User: The target is a 4'-phosphopantetheinyl transferase superfamily protein from an unclassified Mycoplasma.

Target sequence: MFKIGVDATNINRFINKKTSFINRVLSTQELAEYNQITDQNLKAKFLARAWAIKESIYKIDNSYIDFRNIDLVKKNNIWEFKNFCISITYVDNLVISVAISKEKNEKI

Starting binder, a 116-residue nanobody: QVQLQESGGGLVQPGGSLRLSCAASGDTSDARFLGWYRQSPGKQRELVATISLLSINGHVYSVKGRFTISRENAKNAWYLQMNSLKPEDTGVYYCHAFFDPRDQSWGQGTQVTVSS

Backbone model:
């Protein structure tokens, strides 16, 4: 059985977020990438994407409550984390994330 | 650290209503969840209702249709409206603010007693 998680948020909500918020959301590796970004709109987009993906994952599996433990990696233009397949899209300032995974307890 | 204070508990007859209030000191705008939990005698603390703050499809959730959570952003407060109260609703009610597993706040609790 597969579970689906969906989340959407506005990029504008992530403009000028406090360092404490950023540190709660991003993994160590993601924070290193984030800190290399100089453009404030791209920083907001980075945070909004990470948030939407991690919320969609959390909706599938509540054990991922600590977003710092979700280390998102982009491979072949696809965002990946463990057993989750992730697709995102943007409409203006809206980012939408869909995550799909097998349940932790599913038997094959 | 955000500090939370509940009010509005008390003794009520079955079928009655109560409105609990949570007042927060400090900024709750970056919280992931604001909520209400309860602990009945001899039981573990359990979720009653929650609001998700930063997700567009994050919304109010309540375990019981008789209970409604709401937020008043301007007062940095959130509320639990409890209707059609039953004796099994008796317990200590706590408000909760969750930022991450290492940064959460609880109120000290307010007693709700439903008895004839």
């Amino acid at each position: 059985m597969f579970k689906i998680g969906v989340d959407a948020t506005n990029i504008n909500r992530f403009i000028n977020k406090k360092t404490s918020f950023i540190n709660r959301v991003l993994s160590t590796q993601e924070l290193a990438e984030y800190n290399q970004i100089t453009d404030q709109n791209l920083k907001a987009k980075f945070l909004a994407r990470a948030w939407a993906i991690k919320e969609s994952i959390y909706k599938i599996d509540n054990s991922y409550i600590d977003f710092r433990n979700i280390d998102l990696v982009k491979k072949n233009n696809i965002w990946e984390f463990k057993n989750f397949c992730i697709s995102i899209t943007y409409v203006d300032n809206l980012v939408i994330s869909v995550a799909i995974s097998k349940e932790k307890n599913e038997k094959i | 650290q955000v500090q939370l204070q509940e009010s509005g508990g008390g003794l009520v007859q079955p079928g009655g209503s109560l409105r609990l209030s949570c007042a927060a000191s400090g900024d709750t705008s970056d919280a992931r969840f604001l909520g209400w939990y309860r602990q009945s005698p001899g039981k573990q603390r359990e979720l009653v209702a929650t609001i998700s703050l930063l997700s567009i499809n994050g919304h109010v959730y309540s375990v019981k249709g008789r209970f409604t959570i709401s937020r008043e952003n301007a007062k940095n407060a959130w509320y639990l409206q409890m209707n059609s109260l039953k004796p099994e609703d008796t317990g200590v009610y706590y408000c909760h603010a969750f930022f991450d597993p290492r940064d959460q706040s609880w109120g000290q609790g307010t007693q709700v007693t439903v008895s004839s």

Where on the target does it sit?

Model: The site spans helices bearing aromatic residues (Phe21, Trp51, Tyr58, Phe67) and charged ones (Arg13, Arg24, Glu55, Arg68), a strand including Asp7 to Asn10, and loops around Lys18 and Ile65. All three of the nanobody's binding loops, CDR1 to CDR3, touch it. Numbering runs sequentially along each chain, without an antibody scheme. Every structure and binding change here is a computed prediction, not a measurement.

User: Is the candidate with phenylalanine 98 to tyrosine a stronger binder than the start, or a weaker one?

Model: A much weaker one, by prediction. In the starting binder, Phe98 of CDR3 rests against the target's Ile65. With tyrosine, the nanobody cannot be placed reliably, so its contacts are unknown. The added hydroxyl may suit that nonpolar neighbour poorly. The start remains the incumbent, the best design so far.

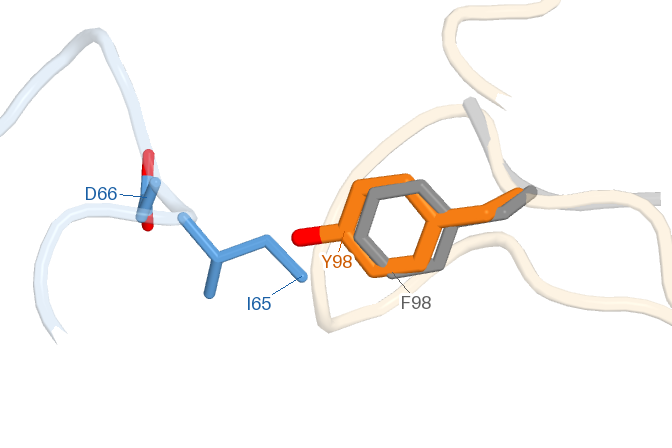
Phenylalanine 98 to tyrosine, with the old side chain gray, the new one orange, and target residues Ile65 and Asp66 blue. Here and below, any dashes link polar atoms that lie close in one sampled model; the text counts only contacts that most of the models share.

User: Explain what serine 55 to leucine does to binding.

Model: It is predicted to impair binding severely. Ser55, in CDR2, hydrogen-bonds to Asp7 on the target's strand. Leucine is bulkier and its side chain cannot make that bond, which may be why this candidate has no dependable bound structure.

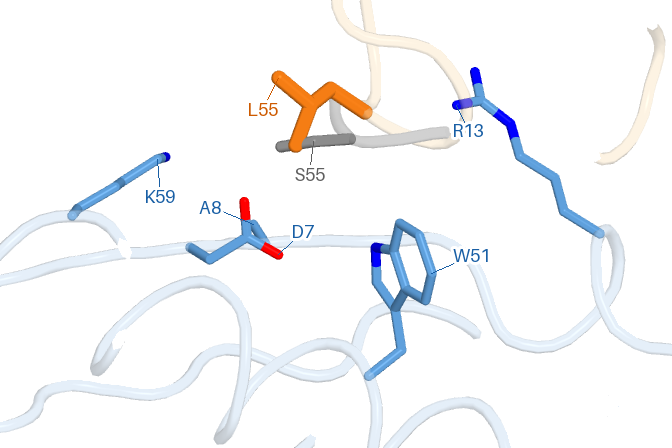
Serine 55 to leucine, with target residues Asp7, Ala8, Arg13, Trp51 and Lys59.

User: True or false: phenylalanine 33 to tyrosine weakens binding.

Model: False, predicted binding becomes stronger. Phe33, in CDR1, lies against the target's Tyr58. Tyrosine keeps that contact and also meets the target's Glu55, hydrogen-bonding to it. Pairing a hydroxyl with that carboxylate seems to outweigh the loss of a salt bridge between binder Asp30 and target Lys18. This candidate becomes the incumbent, carrying Tyr33 forward.

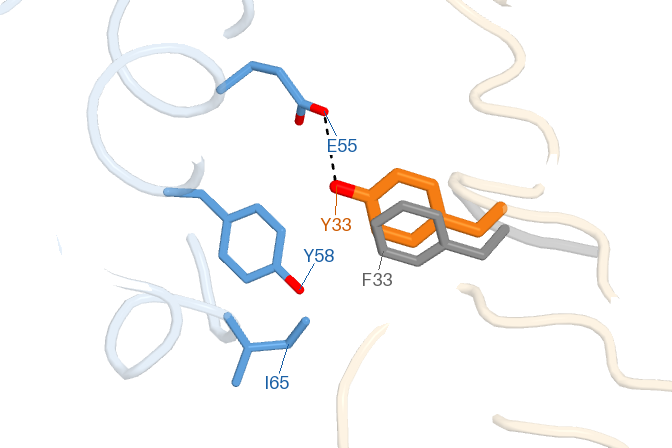
Phenylalanine 33 to tyrosine, with target residues Glu55, Tyr58 and Ile65.

User: Give a verdict on proline 101 to glycine: tighter, looser, or the same?

Model: Far looser, as modelled. Pro101, in CDR3, sits against the target's loop residues Ile65 and Asp66, whereas the glycine candidate finds no trustworthy placement. Glycine removes the ring and frees the backbone, so both packing and loop shape may suffer.

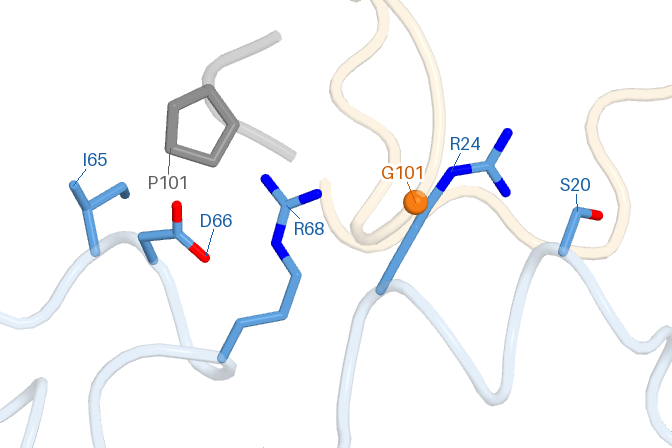
Proline 101 to glycine, overlaid on the earlier design's pose, with target residues including Ile65, Asp66 and Arg68.

User: Does serine 55 to histidine give a stronger binder than the incumbent, or a weaker one?

Model: A weaker one, in the prediction. Histidine keeps the incumbent's backbone hydrogen bond to target Arg13 but loses the bond to Asp7. The binder's Leu53 and Ile56 gain backbone bonds to Arg13 while Leu54 loses its own, and Tyr33 and Ile56 come away from target Tyr58 and Thr9, respectively. The larger ring appears to shift its surroundings.

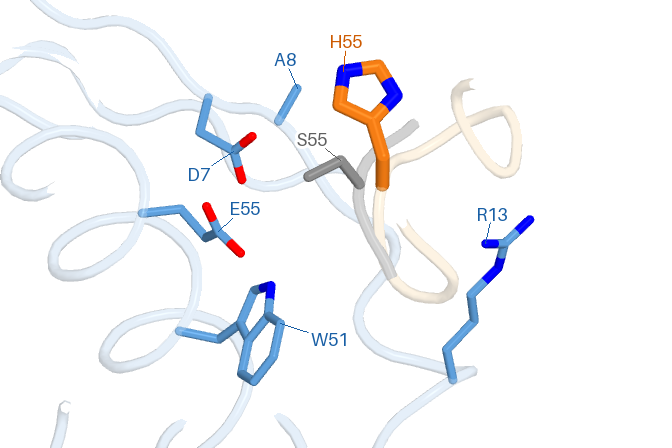
Serine 55 to histidine, with target residues Asp7, Ala8, Arg13, Trp51 and Glu55.

User: What does arginine 32 to leucine do to binding?

Model: It sharply impairs computed binding. In the incumbent, Arg32 of CDR1 lies along the target's Trp51, Ile65 and Phe67, forms a salt bridge with Glu55 and hydrogen-bonds to the Ile65 backbone. The leucine candidate's position is uncertain. Leucine offers hydrocarbon, but probably lacks the reach and charged tip this spot favors.

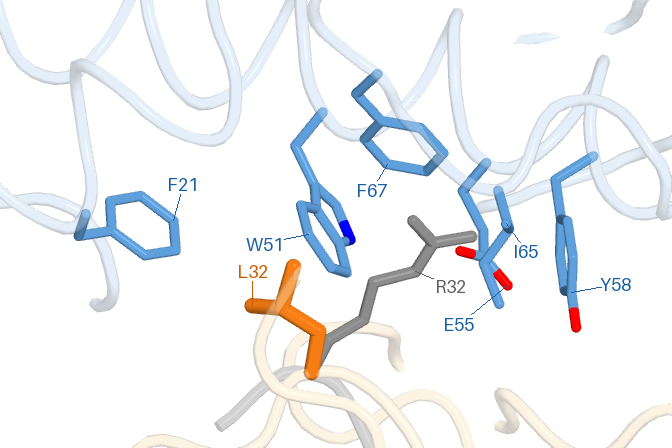
Arginine 32 to leucine, with target residues including Trp51, Glu55, Ile65 and Phe67.

User: True or false: phenylalanine 98 to leucine weakens binding.

Model: True, it is expected to become far weaker. No reliable complex emerges to show whether leucine still meets the target's Ile65. Since tyrosine also fares badly, this CDR3 position may need phenylalanine's particular combination of a flat ring and a nonpolar edge.

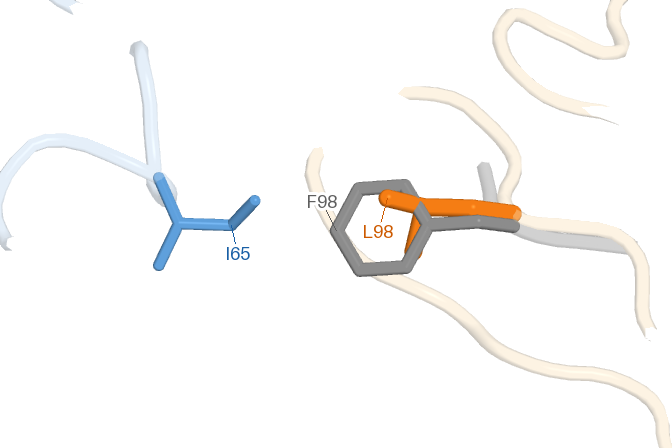
Phenylalanine 98 to leucine, overlaid on the earlier design's pose, beside target Ile65.

User: Your verdict on proline 101 to tyrosine: tighter, looser, or the same?

Model: Much looser, by prediction. Proline's fit against target Ile65 and Asp66 gives way to an unresolved binding mode. With a large replacement and a tiny one both costly, the likely common factor is losing proline's compact, backbone-constraining ring.

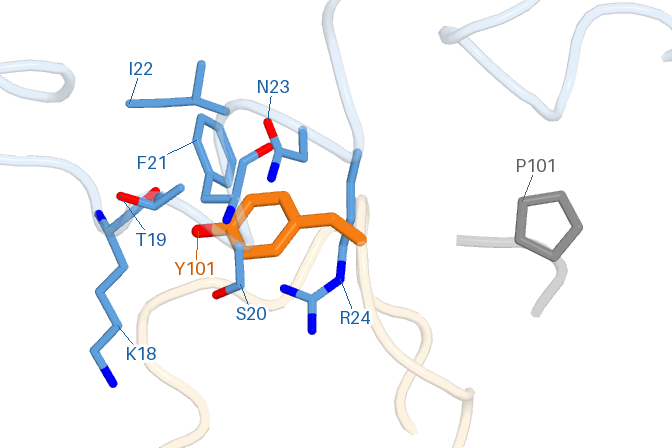
Proline 101 to tyrosine, overlaid on the earlier design's pose, with target residues Lys18 through Arg24.

User: Which describes arginine 32 to lysine: a stronger binder than the incumbent, or a weaker one?

Model: Neither; it is predicted to bind about equally. Lysine still lies against target Trp51 and Phe67 but gives up the Glu55 salt bridge and the Ile65 contacts. Elsewhere, binder Tyr33 gains contact with Ile65 as Pro101 loses it, Leu54 reaches target Lys17, and Ser55 hydrogen-bonds to Trp51. These gains may compensate, and a long, positive side chain may matter more than arginine's exact bonds. The incumbent keeps Arg32.

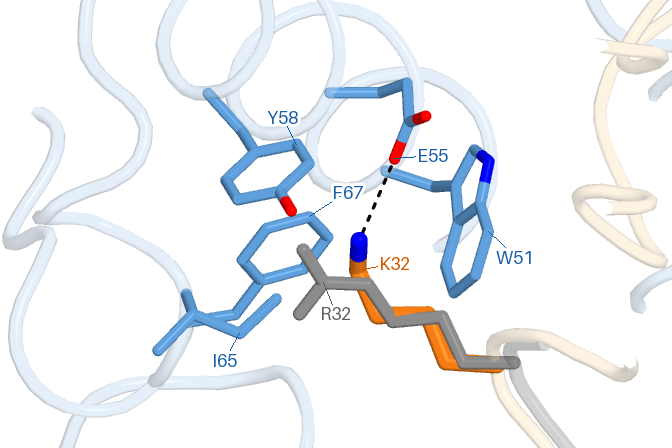
Arginine 32 to lysine, with target residues Trp51, Glu55, Tyr58, Ile65 and Phe67.

User: Explain the effect of arginine 32 to valine.

Model: It greatly impairs modelled binding, and leaves the nanobody's placement in doubt. Short, uncharged valine probably cannot span the target's Trp51 and Phe67 as arginine and lysine do, and it offers nothing to Glu55.

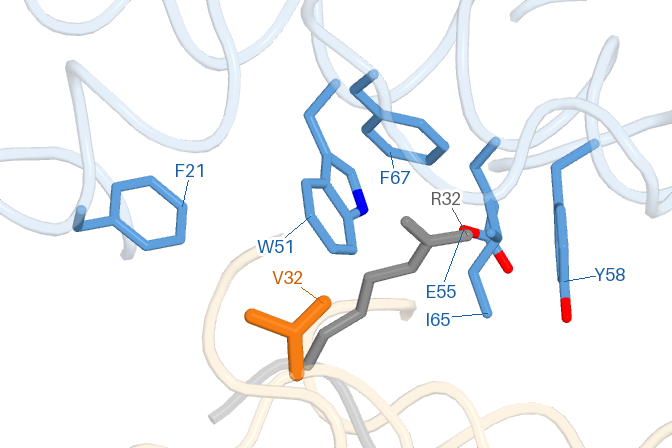
Arginine 32 to valine, with target residues including Phe21, Trp51, Glu55 and Phe67.

User: True or false: leucine 54 to phenylalanine weakens binding.

Model: False, predicted binding becomes much stronger. Leu54, in CDR2, nestles among the target's Arg13, Phe14, Phe21 and Trp51. Phenylalanine keeps those neighbours and the backbone hydrogen bond to target Thr9, and also reaches Lys17. Backbone bonding to Arg13 passes from binder positions 54 and 55 to Leu53. The larger ring plausibly fills this aromatic pocket better. This candidate, with Tyr33 and Phe54, is the new incumbent.

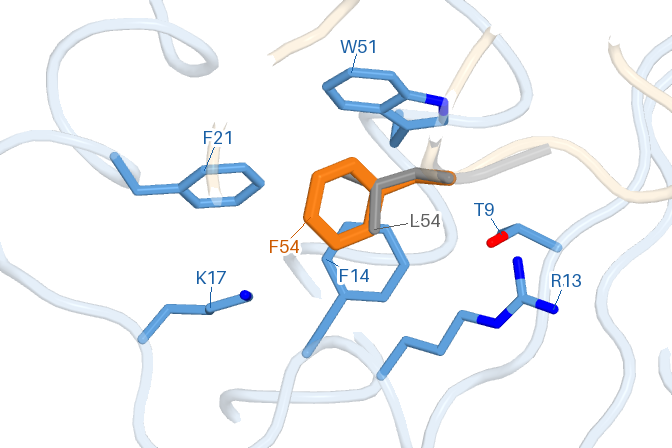
Leucine 54 to phenylalanine, with target residues Thr9, Arg13, Phe14, Lys17, Phe21 and Trp51.

User: Give a verdict on phenylalanine 99 to glutamate: tighter, looser, or the same?

Model: Far looser, as computed. Phe99, in CDR3, leans on the target's Arg24. Glutamate keeps that contact and adds a salt bridge to it, but binder Arg32 loses its bridge to target Glu55, and Phe54 its packing against target Arg13. The new charge pair may add little, since the binder's Asp100 and Asp103 already engage Arg24.

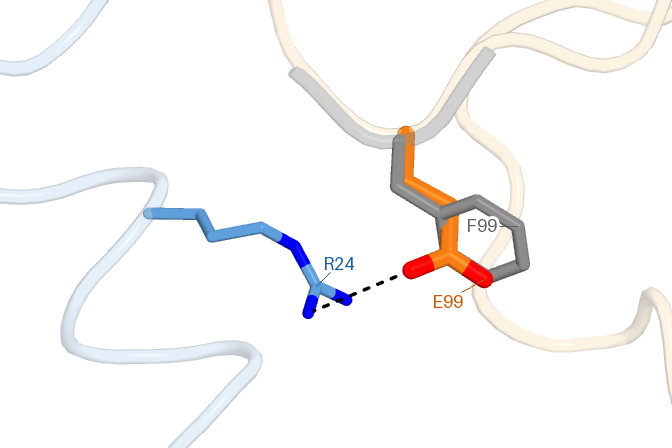
Phenylalanine 99 to glutamate, beside target Arg24.

User: Is the candidate with arginine 32 to isoleucine stronger than the incumbent, or weaker?

Model: Much weaker, by prediction. No convincing arrangement replaces arginine's contacts with target Trp51, Glu55, Ile65 and Phe67. Together with leucine and valine, this suggests that a branched hydrocarbon is insufficient here, despite the aromatic neighbours.

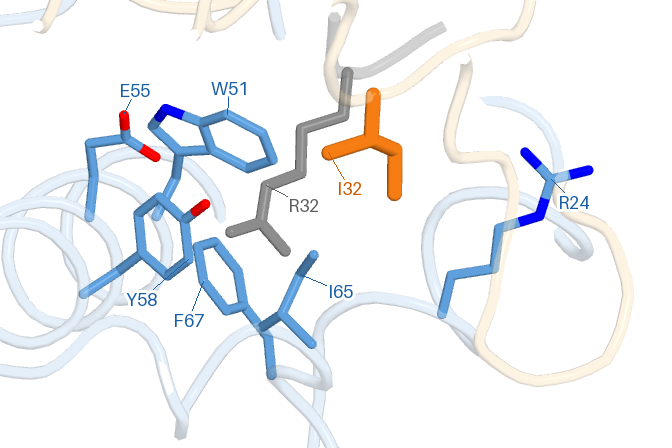
Arginine 32 to isoleucine, with target residues including Trp51, Glu55, Ile65 and Phe67.

User: What does serine 55 to arginine do to binding?

Model: It is expected to impair binding badly. Arginine trades serine's hydrogen bond to target Asp7 for salt bridges with Asp7 and Glu55, plus a backbone bond to Arg13. However, it lies near the target's positive Lys59, and binder Tyr33 loses its packing against Glu55. Repulsion and crowding may outweigh the gains; size is what all the replacements tried here have in common.

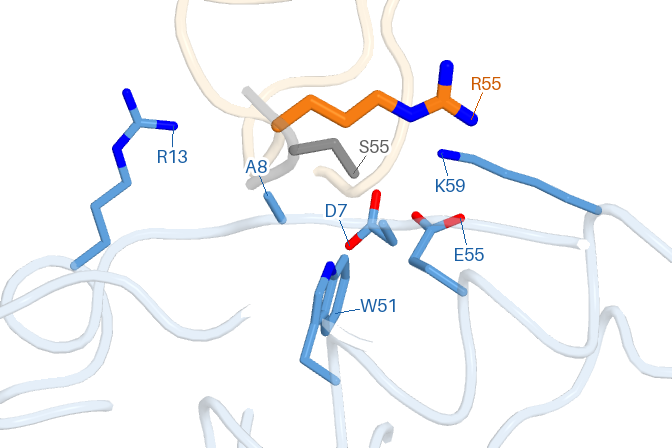
Serine 55 to arginine, with target residues including Asp7, Arg13, Glu55 and Lys59.

User: True or false: aspartate 100 to tyrosine weakens binding.

Model: True, modelled binding falls steeply. Asp100, in CDR3, forms salt bridges with the target's Arg24 and Arg68. Tyrosine still touches Arg24 but, being neutral, bridges to neither. This positive patch appears to need a negative charge at this position.

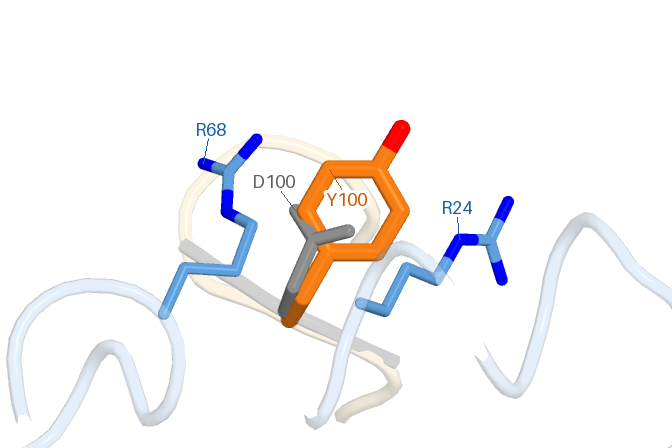
Aspartate 100 to tyrosine, with target residues Arg24 and Arg68.

User: Your verdict on tyrosine 33 to histidine: tighter, looser, or the same?

Model: Much looser, in the prediction. Histidine only grazes the target's Glu55, losing tyrosine's hydrogen bond to it and the contact with Tyr58. Binder Ile56 also slips off target Thr9. The smaller ring is probably too short to serve Glu55 and Tyr58 together.

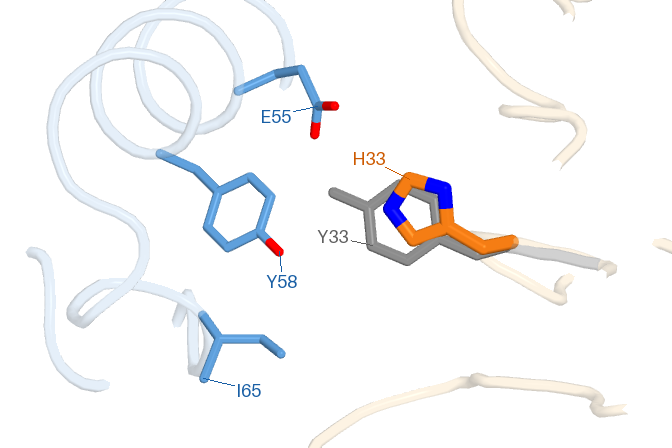
Tyrosine 33 to histidine, with target residues Glu55, Tyr58 and Ile65.

User: Does phenylalanine 99 to methionine give a stronger binder than the incumbent, or a weaker one?

Model: A weaker one, as computed. Methionine still rests on target Arg24, and binder Ile56 gains contact with target Asn10, so the contacts do not explain the drop. Possibly a flat ring suits arginine's planar tip better than either methionine or glutamate does.

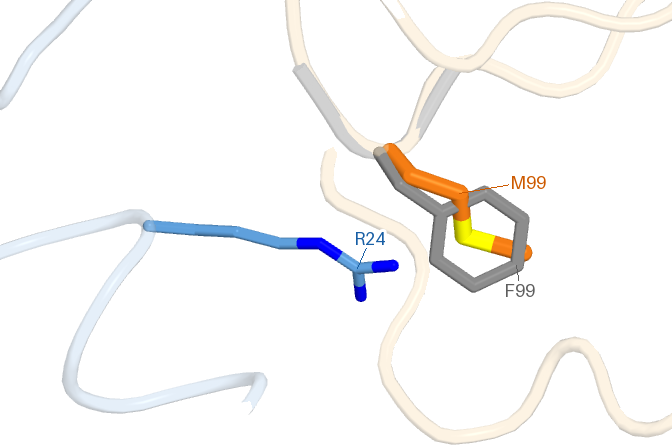
Phenylalanine 99 to methionine, beside target Arg24.

User: Which design is best overall?

Model: The one combining two substitutions, phenylalanine 33 to tyrosine and leucine 54 to phenylalanine. It is predicted to bind far better than the start, and its interface is modelled with confidence.

Its sequence: QVQLQESGGGLVQPGGSLRLSCAASGDTSDARYLGWYRQSPGKQRELVATISLFSINGHVYSVKGRFTISRENAKNAWYLQMNSLKPEDTGVYYCHAFFDPRDQSWGQGTQVTVSS

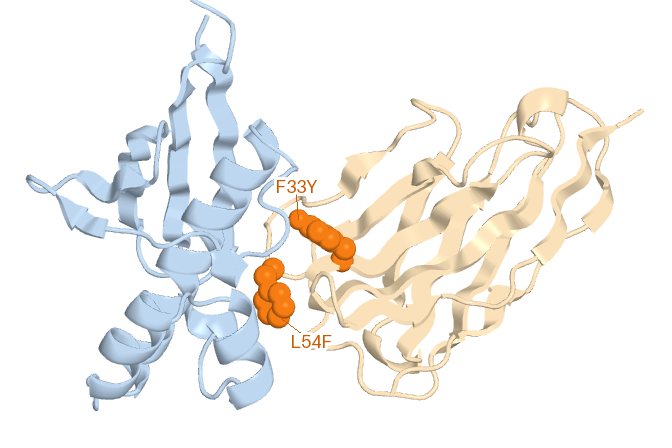
The whole final complex, with the target pale blue, the binder pale orange, and the changed side chains, Tyr33 and Phe54, as orange spheres.

User: What does this target want from a binder?

Model: The predictions favor aromatic side chains matched to their surroundings: phenylalanine at binder position 54, among the target's Phe14, Phe21 and Trp51, and tyrosine at 33, which lies against Tyr58 while bonding to Glu55. Position 32 prefers a long, positive side chain, arginine or lysine, across target Trp51 and Phe67. Position 55 does best with small, polar serine facing target Asp7.

In CDR3, they favor keeping Phe98 and Pro101 against the target's Ile65 loop, Phe99 on Arg24, and the negative Asp100 paired with Arg24 and Arg68.

They argue against branched hydrocarbons at 32, histidine at 33, bulk at 55, and losing the proline at 101 or the charge at 100. Even a conservative substitution at 98 is costly. Avoid judging a substitution by its new salt bridges alone: those at 55 and 99 come with lost contacts elsewhere and much weaker predicted binding.